Interviewer: What chemical problem does this site on the bacterial YfcL family protein pose?

Designer: Its mostly helical surface mixes acidic and basic side chains with aromatic and aliphatic ones, so a binder must cover greasy patches without stranding the charges beside them. All structures and outcomes here come from prediction, with no experiment to confirm them.

Interviewer: The target sequence is: MQIERAENLLQWLLSEEDCENDDRRFYCSYLIAHTSLAMSDSVSDSNFFSTMAQSLLETLDKDKLSDQDKTGINSLWLEACDL

The starting nanobody is: EVQLQASGGGLVQAGGSLRLSCAASGRTFRIKAMAWFRQAPGKEREFVTAILWSSGSTSYTDSVKGRFTISRDNAKNTVYLEMNSLKPEDTAVYYCATAQHIRGGNVDSLYAYAYWGQGTQVTVSS

A model of the two together, with the target as the first chain:
Amino acid sequence: MQIERAENLLQWLLSEEDCENDDRRFYCSYLIAHTSLAMSDSVSDSNFFSTMAQSLLETLDKDKLSDQDKTGINSLWLEACDL
Amino acid sequence: EVQLQASGGGLVQAGGSLRLSCAASGRTFRIKAMAWFRQAPGKEREFVTAILWSSGSTSYTDSVKGRFTISRDNAKNTVYLEMNSLKPEDTAVYYCATAQHIRGGNVDSLYAYAYWGQGTQVTVSS
């Protein structure tokens, strides 16, 4: 079972959550929750990223988030994927 | 990071009571809500109850209202679940979880909670 990219991504988010910017901390915390749950269900990095994409699509539409927050979360997710 | 340690589970007969605790450690100053979820064998993890950390406002899933009570001790960073009138369908592993934000508004969603405990087994015999 190989989820090394997912593990690296989680560690990066945990480090980035330790920042002074309130919005960035929130975006990190949002992604950490999704990452943790996707990792528990995943047997590979490919399965993990597919699960992440699906869960983010569903929750960003449902949650009471401003357009700015949605943009910030998506931008942070793009940073995370470039790791 | 926040670490969670759940305890207090066990075996009890139907109609009995249990009290669960969940202690948080680490960066606890960012906790905005704590919750209990449960997972029975072969089922998905489901919301039981949550408490907002600053206000103390609570939410319960319908099947536990009137039987379960969540409470908190902010000084100890600990949440408690008092479970009364237990039924066999309450049998599950009970997980505590923390949320570091309340933006998005869905305290009953798994995705609201970034940090999770290992769980404690509750078994209710008939």
């Amino acid at each position: 079972m190989q989820i090394e990219r997912a593990e690296n991504l989680l560690q990066w988010l945990l480090s980035e959550e330790d920042c002074e910017n309130d919005d960035r901390r929130f975006y990190c915390s949002y992604l950490i929750a999704h990452t943790s749950l996707a990792m528990s269900d995943s047997v590979s990095d490919s399965n993990f990223f597919s699960t992440m994409a699906q869960s983010l699509l569903e929750t960003l539409d449902k949650d009471k988030l401003s357009d700015q927050d949605k943009t910030g979360i998506n931008s942070l997710w793009l940073e995370a994927c470039d790791l | 990071e926040v670490q969670l340690q759940a305890s207090g589970g066990g075996l009890v007969q139907a109609g009995g009571s249990l009290r669960l605790s969940c202690a948080a450690s680490g960066r606890t100053f960012r906790i905005k809500a704590m919750a209990w979820f449960r997972q029975a064998p072969g089922k998905e993890r489901e919301f039981v109850t949550a408490i907002l950390w600053s206000s103390g406002s609570t939410s319960y899933t319908d099947s536990v209202k009137g039987r379960f009570t969540i409470s908190r001790d902010n000084a100890k960073n600990t949440v408690y679940l008092e479970m009364n009138s237990l039924k066999p369908e309450d049998t599950a592993v009970y997980y505590c979880a923390t949320a570091q934000h309340i933006r998005g508004g869905n305290v009953d969603s798994l995705y609201a909670y970034a940090y999770w405990g290992q769980g404690t087994q509750v078994t209710v015999s008939s």

How do they meet?

Designer: Numbering sequentially along each chain, the nanobody's CDR1 arginines, R27 and R30, pair with the target's D18, while CDR3 supplies most other contacts. Every change is on the binder, and each mutant is built on and compared with the incumbent, the best design so far.

Interviewer: What do L110A and Y111I do in CDR3?

Designer: They are expected to hurt badly. L110 only grazes the target's L37, but Y111 lies against its H34, L37, S55 and T59. The mutant has no reliable pose, so blaming the lost ring is only an inference.

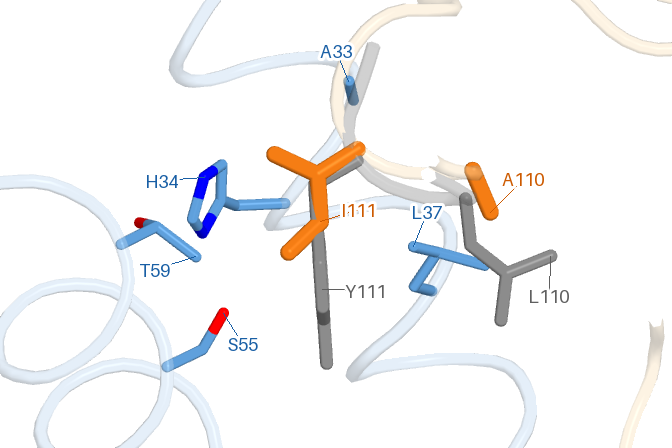
Y111I and L110A near target H34, L37, S55 and T59, with old side chains gray, new ones orange and target residues blue. Dashes in these pictures mark polar contacts in a single prediction; a bond that most other predictions lack is treated as absent in the text.

Interviewer: And G104R with L110F?

Designer: Expect them to hurt greatly. G104 shares a backbone hydrogen bond with the target's loop residue K64. Arginine might crowd that loop, but the mutant cannot be placed with confidence.

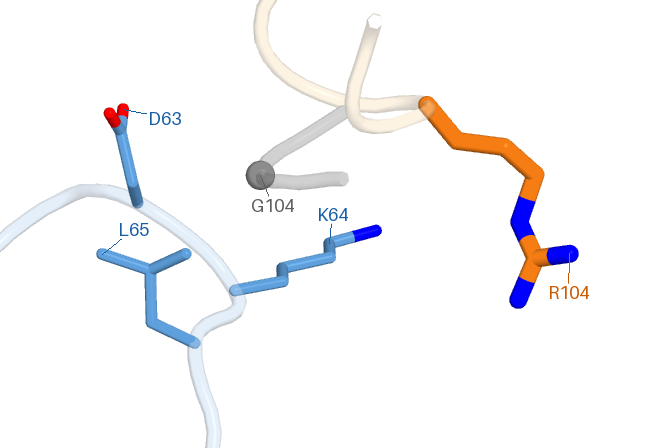
G104R, overlaid on the earlier pose, near target D63, K64 and L65.

Interviewer: What about R103M with G104N?

Designer: This pair should also hurt severely. R103 forms salt bridges with the target's D23 and D69 and rests on its F26. Methionine cannot pair with acids, and asparagine is less flexible than glycine. No trustworthy pose emerges.

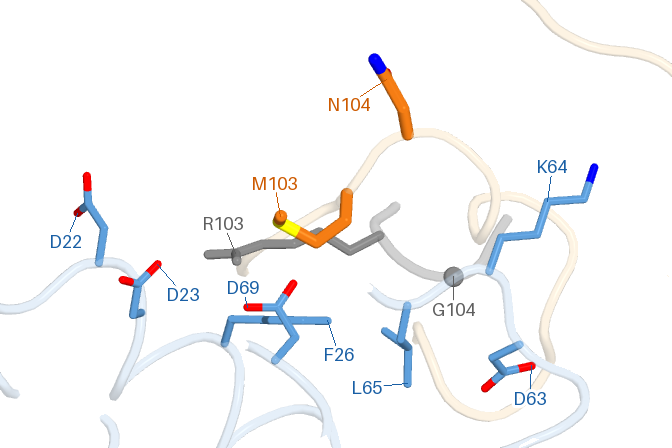
R103M and G104N near target D23, F26, K64 and D69.

Interviewer: How do H101L and A112M fare?

Designer: They are expected to help greatly, and this mutant becomes the incumbent. H101 touches the target's F26 and S29, whereas leucine meets R25 and F26. A112 has no consistent partner, but methionine reaches the target's F26 and Y30. Covering those rings with nonpolar side chains plausibly explains the gain, though neither change is tested alone. The backbone bond to K64 also passes from binder G104 to N106.

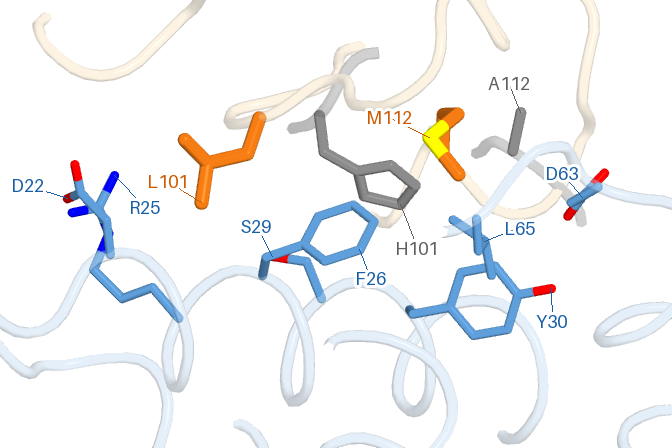
H101L and A112M near target R25, F26 and Y30.

Interviewer: What follows from Y111H with M112F?

Designer: They are likely to hurt considerably. In the incumbent, Y111 spans the target's Y30, A33, H34, L37 and T59, and the smaller histidine lets go of A33 and L37. Phenylalanine keeps methionine's partners and adds D63 and L65, so touching more residues is no guarantee.

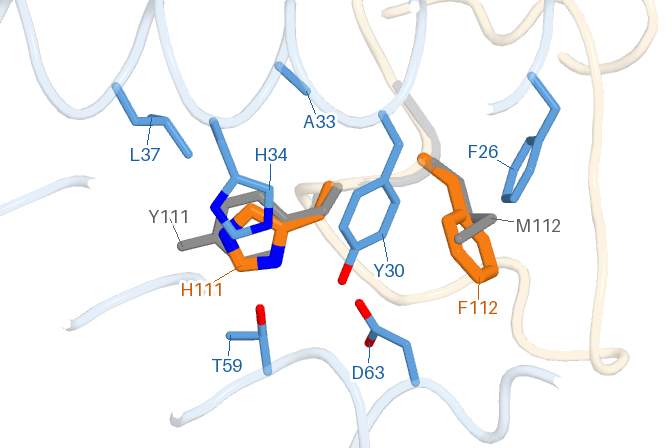
Y111H and M112F near target F26, Y30, A33 and L37.

Interviewer: And R30K in CDR1, with G105Q in CDR3?

Designer: The prediction is that they hurt a lot. R30 leans on the target's R25 despite their like charges, as flat guanidinium groups can, while lysine only brushes it. Neither residue at 105 has a steady contact, but neighbouring N106 loses its hold on the target's K64, suggesting a shifted loop.

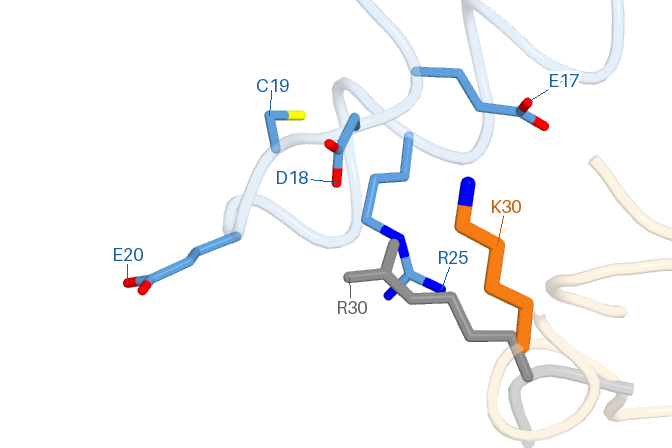
R30K near target E17, D18 and R25.

Interviewer: How about N106D with Y111H?

Designer: These too are expected to hurt heavily. Aspartate keeps asparagine's contacts with the target's D63 and K64 but puts a negative charge beside D63, which probably repels it. Histidine again misses A33 and L37.

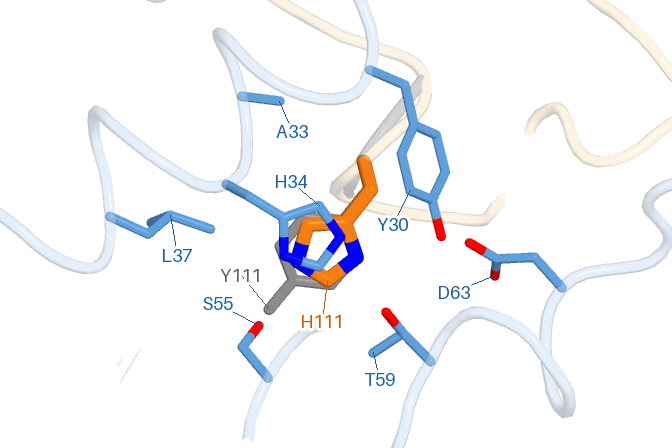
Y111H near target Y30, A33, H34 and L37.

Interviewer: What do R27S and L101F bring?

Designer: They are expected to help, and both carry forward into a new incumbent. Phenylalanine retains leucine's contacts with the target's R25 and F26 and extends to D22. Binder Q100 gains a hydrogen bond to R25, and L110 settles against L37. Serine gives up R27's salt bridge with D18. An aromatic face beside an arginine and another ring is a plausible benefit, but the credit belongs to the pair.

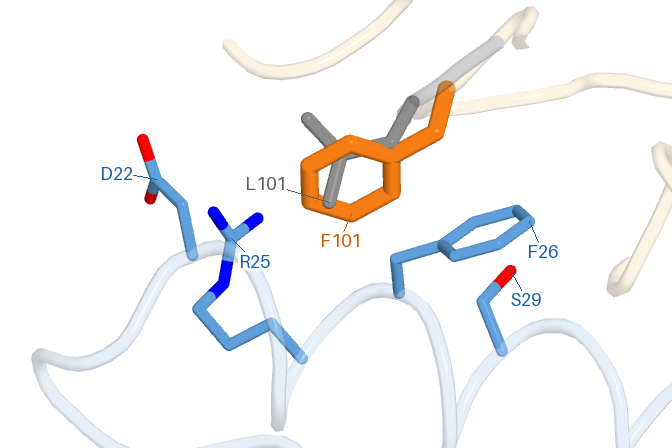
L101F near target D22, R25 and F26.

Interviewer: What happens with F101H and N106Y?

Designer: They should hurt substantially. Histidine stays against the target's R25 and F26 and adds hydrogen bonds to D22 and the F26 backbone. However, Q100's bond to R25 disappears, and tyrosine lacks N106's bond to K64. The new polar contacts apparently fail to compensate.

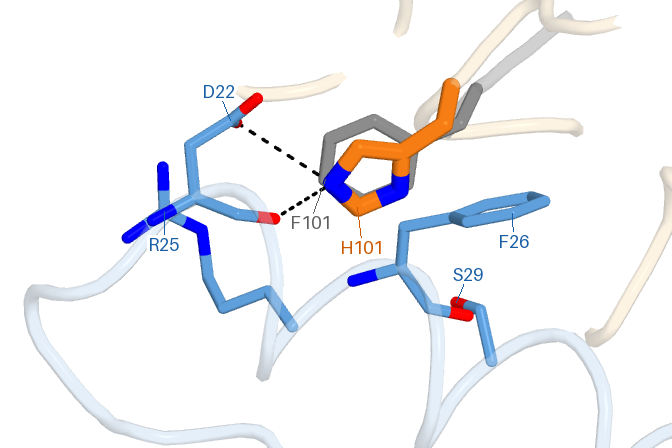
F101H near target D22, R25 and F26.

Interviewer: And F101R with L110F?

Designer: Expect them to hurt sharply. Arginine forms a salt bridge with the target's D22 but leaves R25, as does Q100. Phenylalanine at 110 meets L37 just as leucine does. An exposed salt bridge may be a poor trade for aromatic packing.

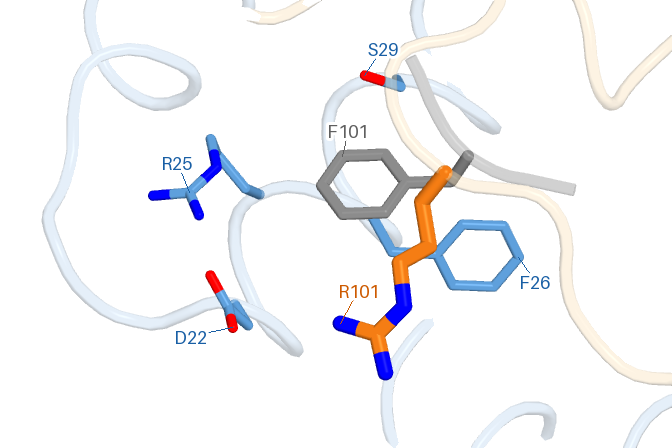
F101R near target D22, R25 and F26.

Interviewer: What of F101Y with L110E?

Designer: They are expected to hurt, though less drastically. Tyrosine keeps a ring on the target's R25 and F26, trades D22 for S29 and hydrogen-bonds to R25, while binder Q100 and R30 lose their contacts with that arginine. Glutamate puts a charge against the greasy L37, another possible cost.

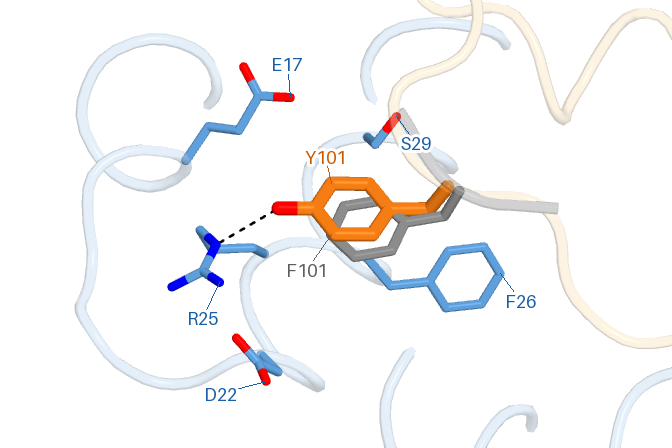
F101Y near target D22, R25, F26 and S29.

Interviewer: How does F101E with R103M turn out?

Designer: The combination is predicted to hurt badly. Both new side chains touch only the target's F26. The salt bridges to D23 and D69 vanish, and adding an acid while removing a base probably suits this acidic corner poorly.

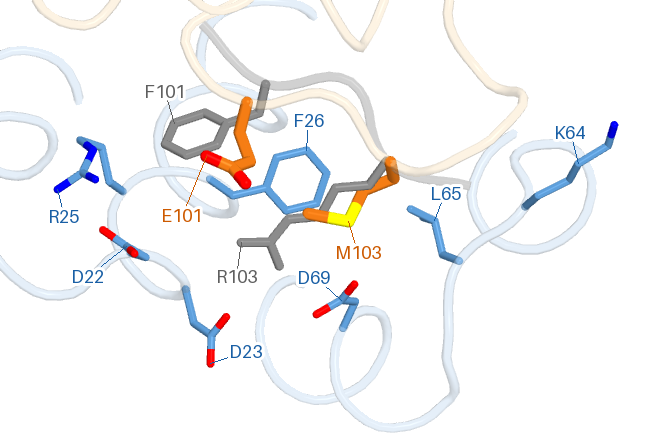
R103M and F101E near target D22, D23, F26 and D69.

Interviewer: And F101I with N106H?

Designer: They are likely to hurt a great deal. Isoleucine meets the target's R25 and F26 but not D22, and histidine loses N106's hold on D63 and K64. Binder Q100 leaves R25 and M112 leaves Y30, so a nonpolar residue at 101 seems insufficient by itself.

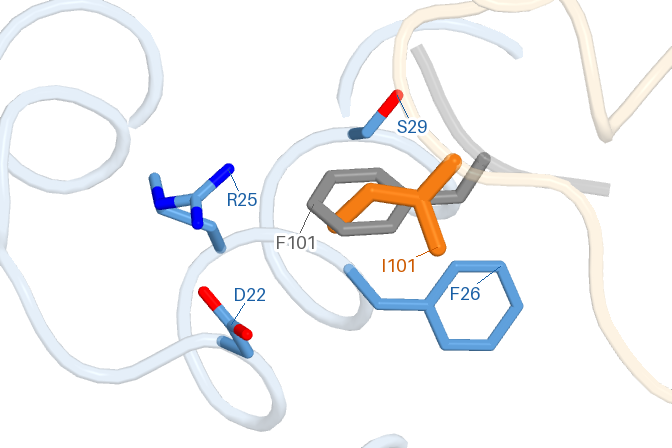
F101I near target D22, R25 and F26.

Interviewer: What about R30Q with Y111N?

Designer: These should hurt markedly. Glutamine replaces the like-charge pairing at the target's R25 with a hydrogen bond. Asparagine bonds to H34 and T59 but abandons A33 and L37, suggesting that hydrogen bonds cannot substitute for tyrosine's broad surface.

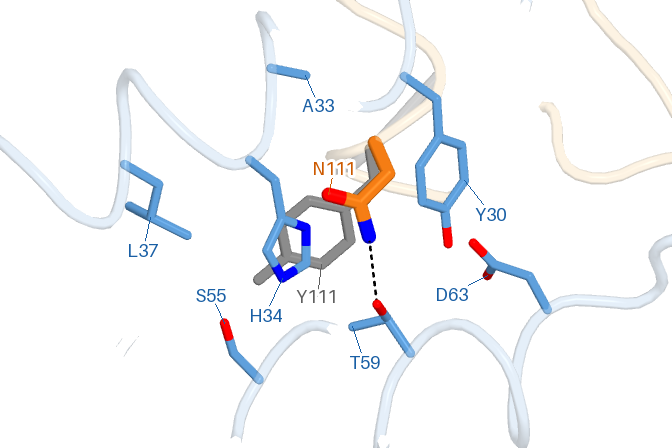
Y111N near target A33, H34, L37 and T59.

Interviewer: And F101Y with Y111R?

Designer: They are expected to hurt severely. Tyrosine at 101 again bonds to the target's R25 as Q100 and R30 withdraw. Arginine keeps all of Y111's partners and adds hydrogen bonds to H34 and S55. Contacts alone don't explain so large a loss, though burying a charge may be costly.

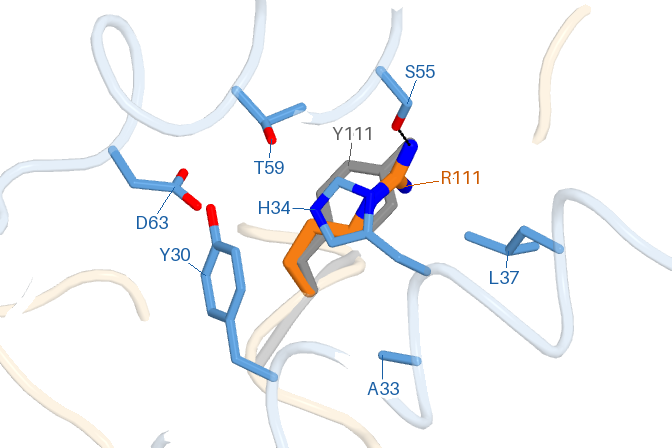
Y111R near target Y30, H34, L37 and S55.

Interviewer: What do Y111F and Y113P do in CDR3?

Designer: Expect them to hurt greatly. Phenylalanine removes only Y111's hydroxyl, and Y113 merely skims the target's A33. Proline could distort the loop, but with no dependable pose the cause stays open.

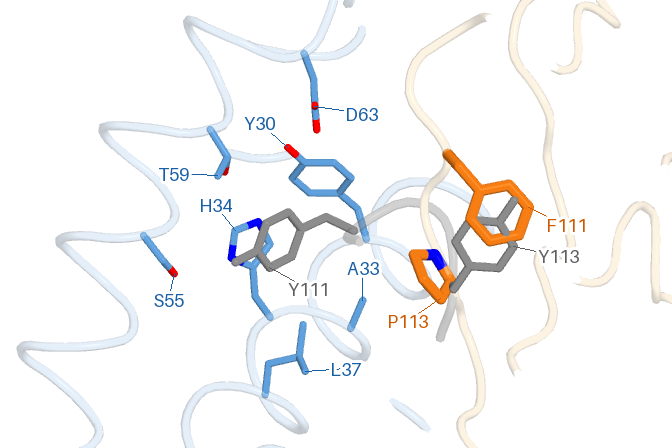
Y111F and Y113P, overlaid on the earlier pose, near target Y30, A33, H34 and L37.

Interviewer: How about F101R with S109G?

Designer: The pair is predicted to hurt considerably. Arginine pairs with the target's D22 and touches F26, but sits against the like-charged R25, which loses its bond to Q100. Glycine removes S109's hydrogen bond to the target's D63 and may loosen CDR3.

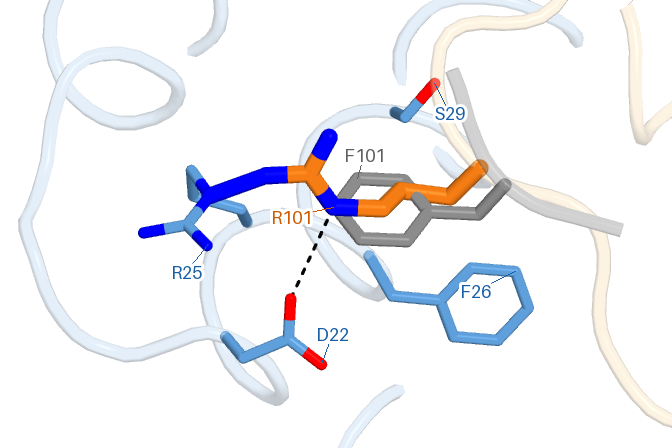
F101R near target D22, R25 and F26.

Interviewer: And R30N with Y113H?

Designer: They are expected to hurt heavily. Asparagine loses R30's contact with the target's R25, and histidine grazes H34 where tyrosine grazes A33. Binder Q100 and L110 also leave R25 and L37, hinting that both changes might act beyond their own contacts.

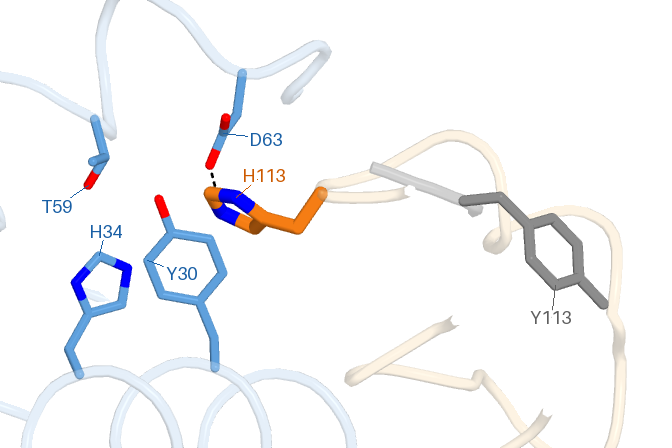
Y113H, with the old binder overlaid on the new pose, near target Y30, H34, T59 and D63.

Interviewer: Which design comes out best?

Designer: The one carrying R27S, H101F and A112M. It is predicted to be far better than the start, with moderate confidence in its interface. Its sequence is: EVQLQASGGGLVQAGGSLRLSCAASGSTFRIKAMAWFRQAPGKEREFVTAILWSSGSTSYTDSVKGRFTISRDNAKNTVYLEMNSLKPEDTAVYYCATAQFIRGGNVDSLYMYAYWGQGTQVTVSS

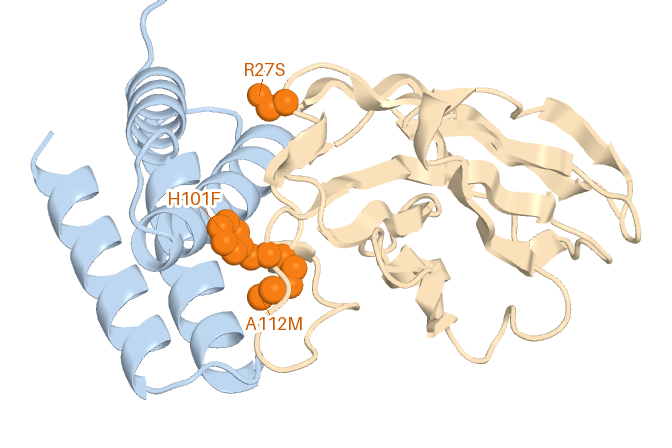
The final complex, with the target pale blue, the binder pale orange and side chains that differ from the start as orange spheres.

Interviewer: So what does this target want from a binder?

Designer: Because the changes come in pairs, each preference is an inference. The predictions favor a CDR3 with phenylalanine at 101 against the target's D22, R25 and F26, methionine at 112 over F26 and Y30, and tyrosine at 111 across the patch from Y30 to L37 and T59. Around these, they favor R103 pairing with the target's D23 and D69, neutral polar N106 and S109 at the D63 and K64 loop, and Q100 and R30 beside R25. The salt bridge from binder position 27 appears dispensable.

They disfavor charge or strong polarity at 101, a smaller or charged residue at 111, an acid beside the target's D63, and replacing the glycines at 104 and 105. Above all, they favor keeping the nonpolar patches covered over trading that cover for extra hydrogen bonds or salt bridges.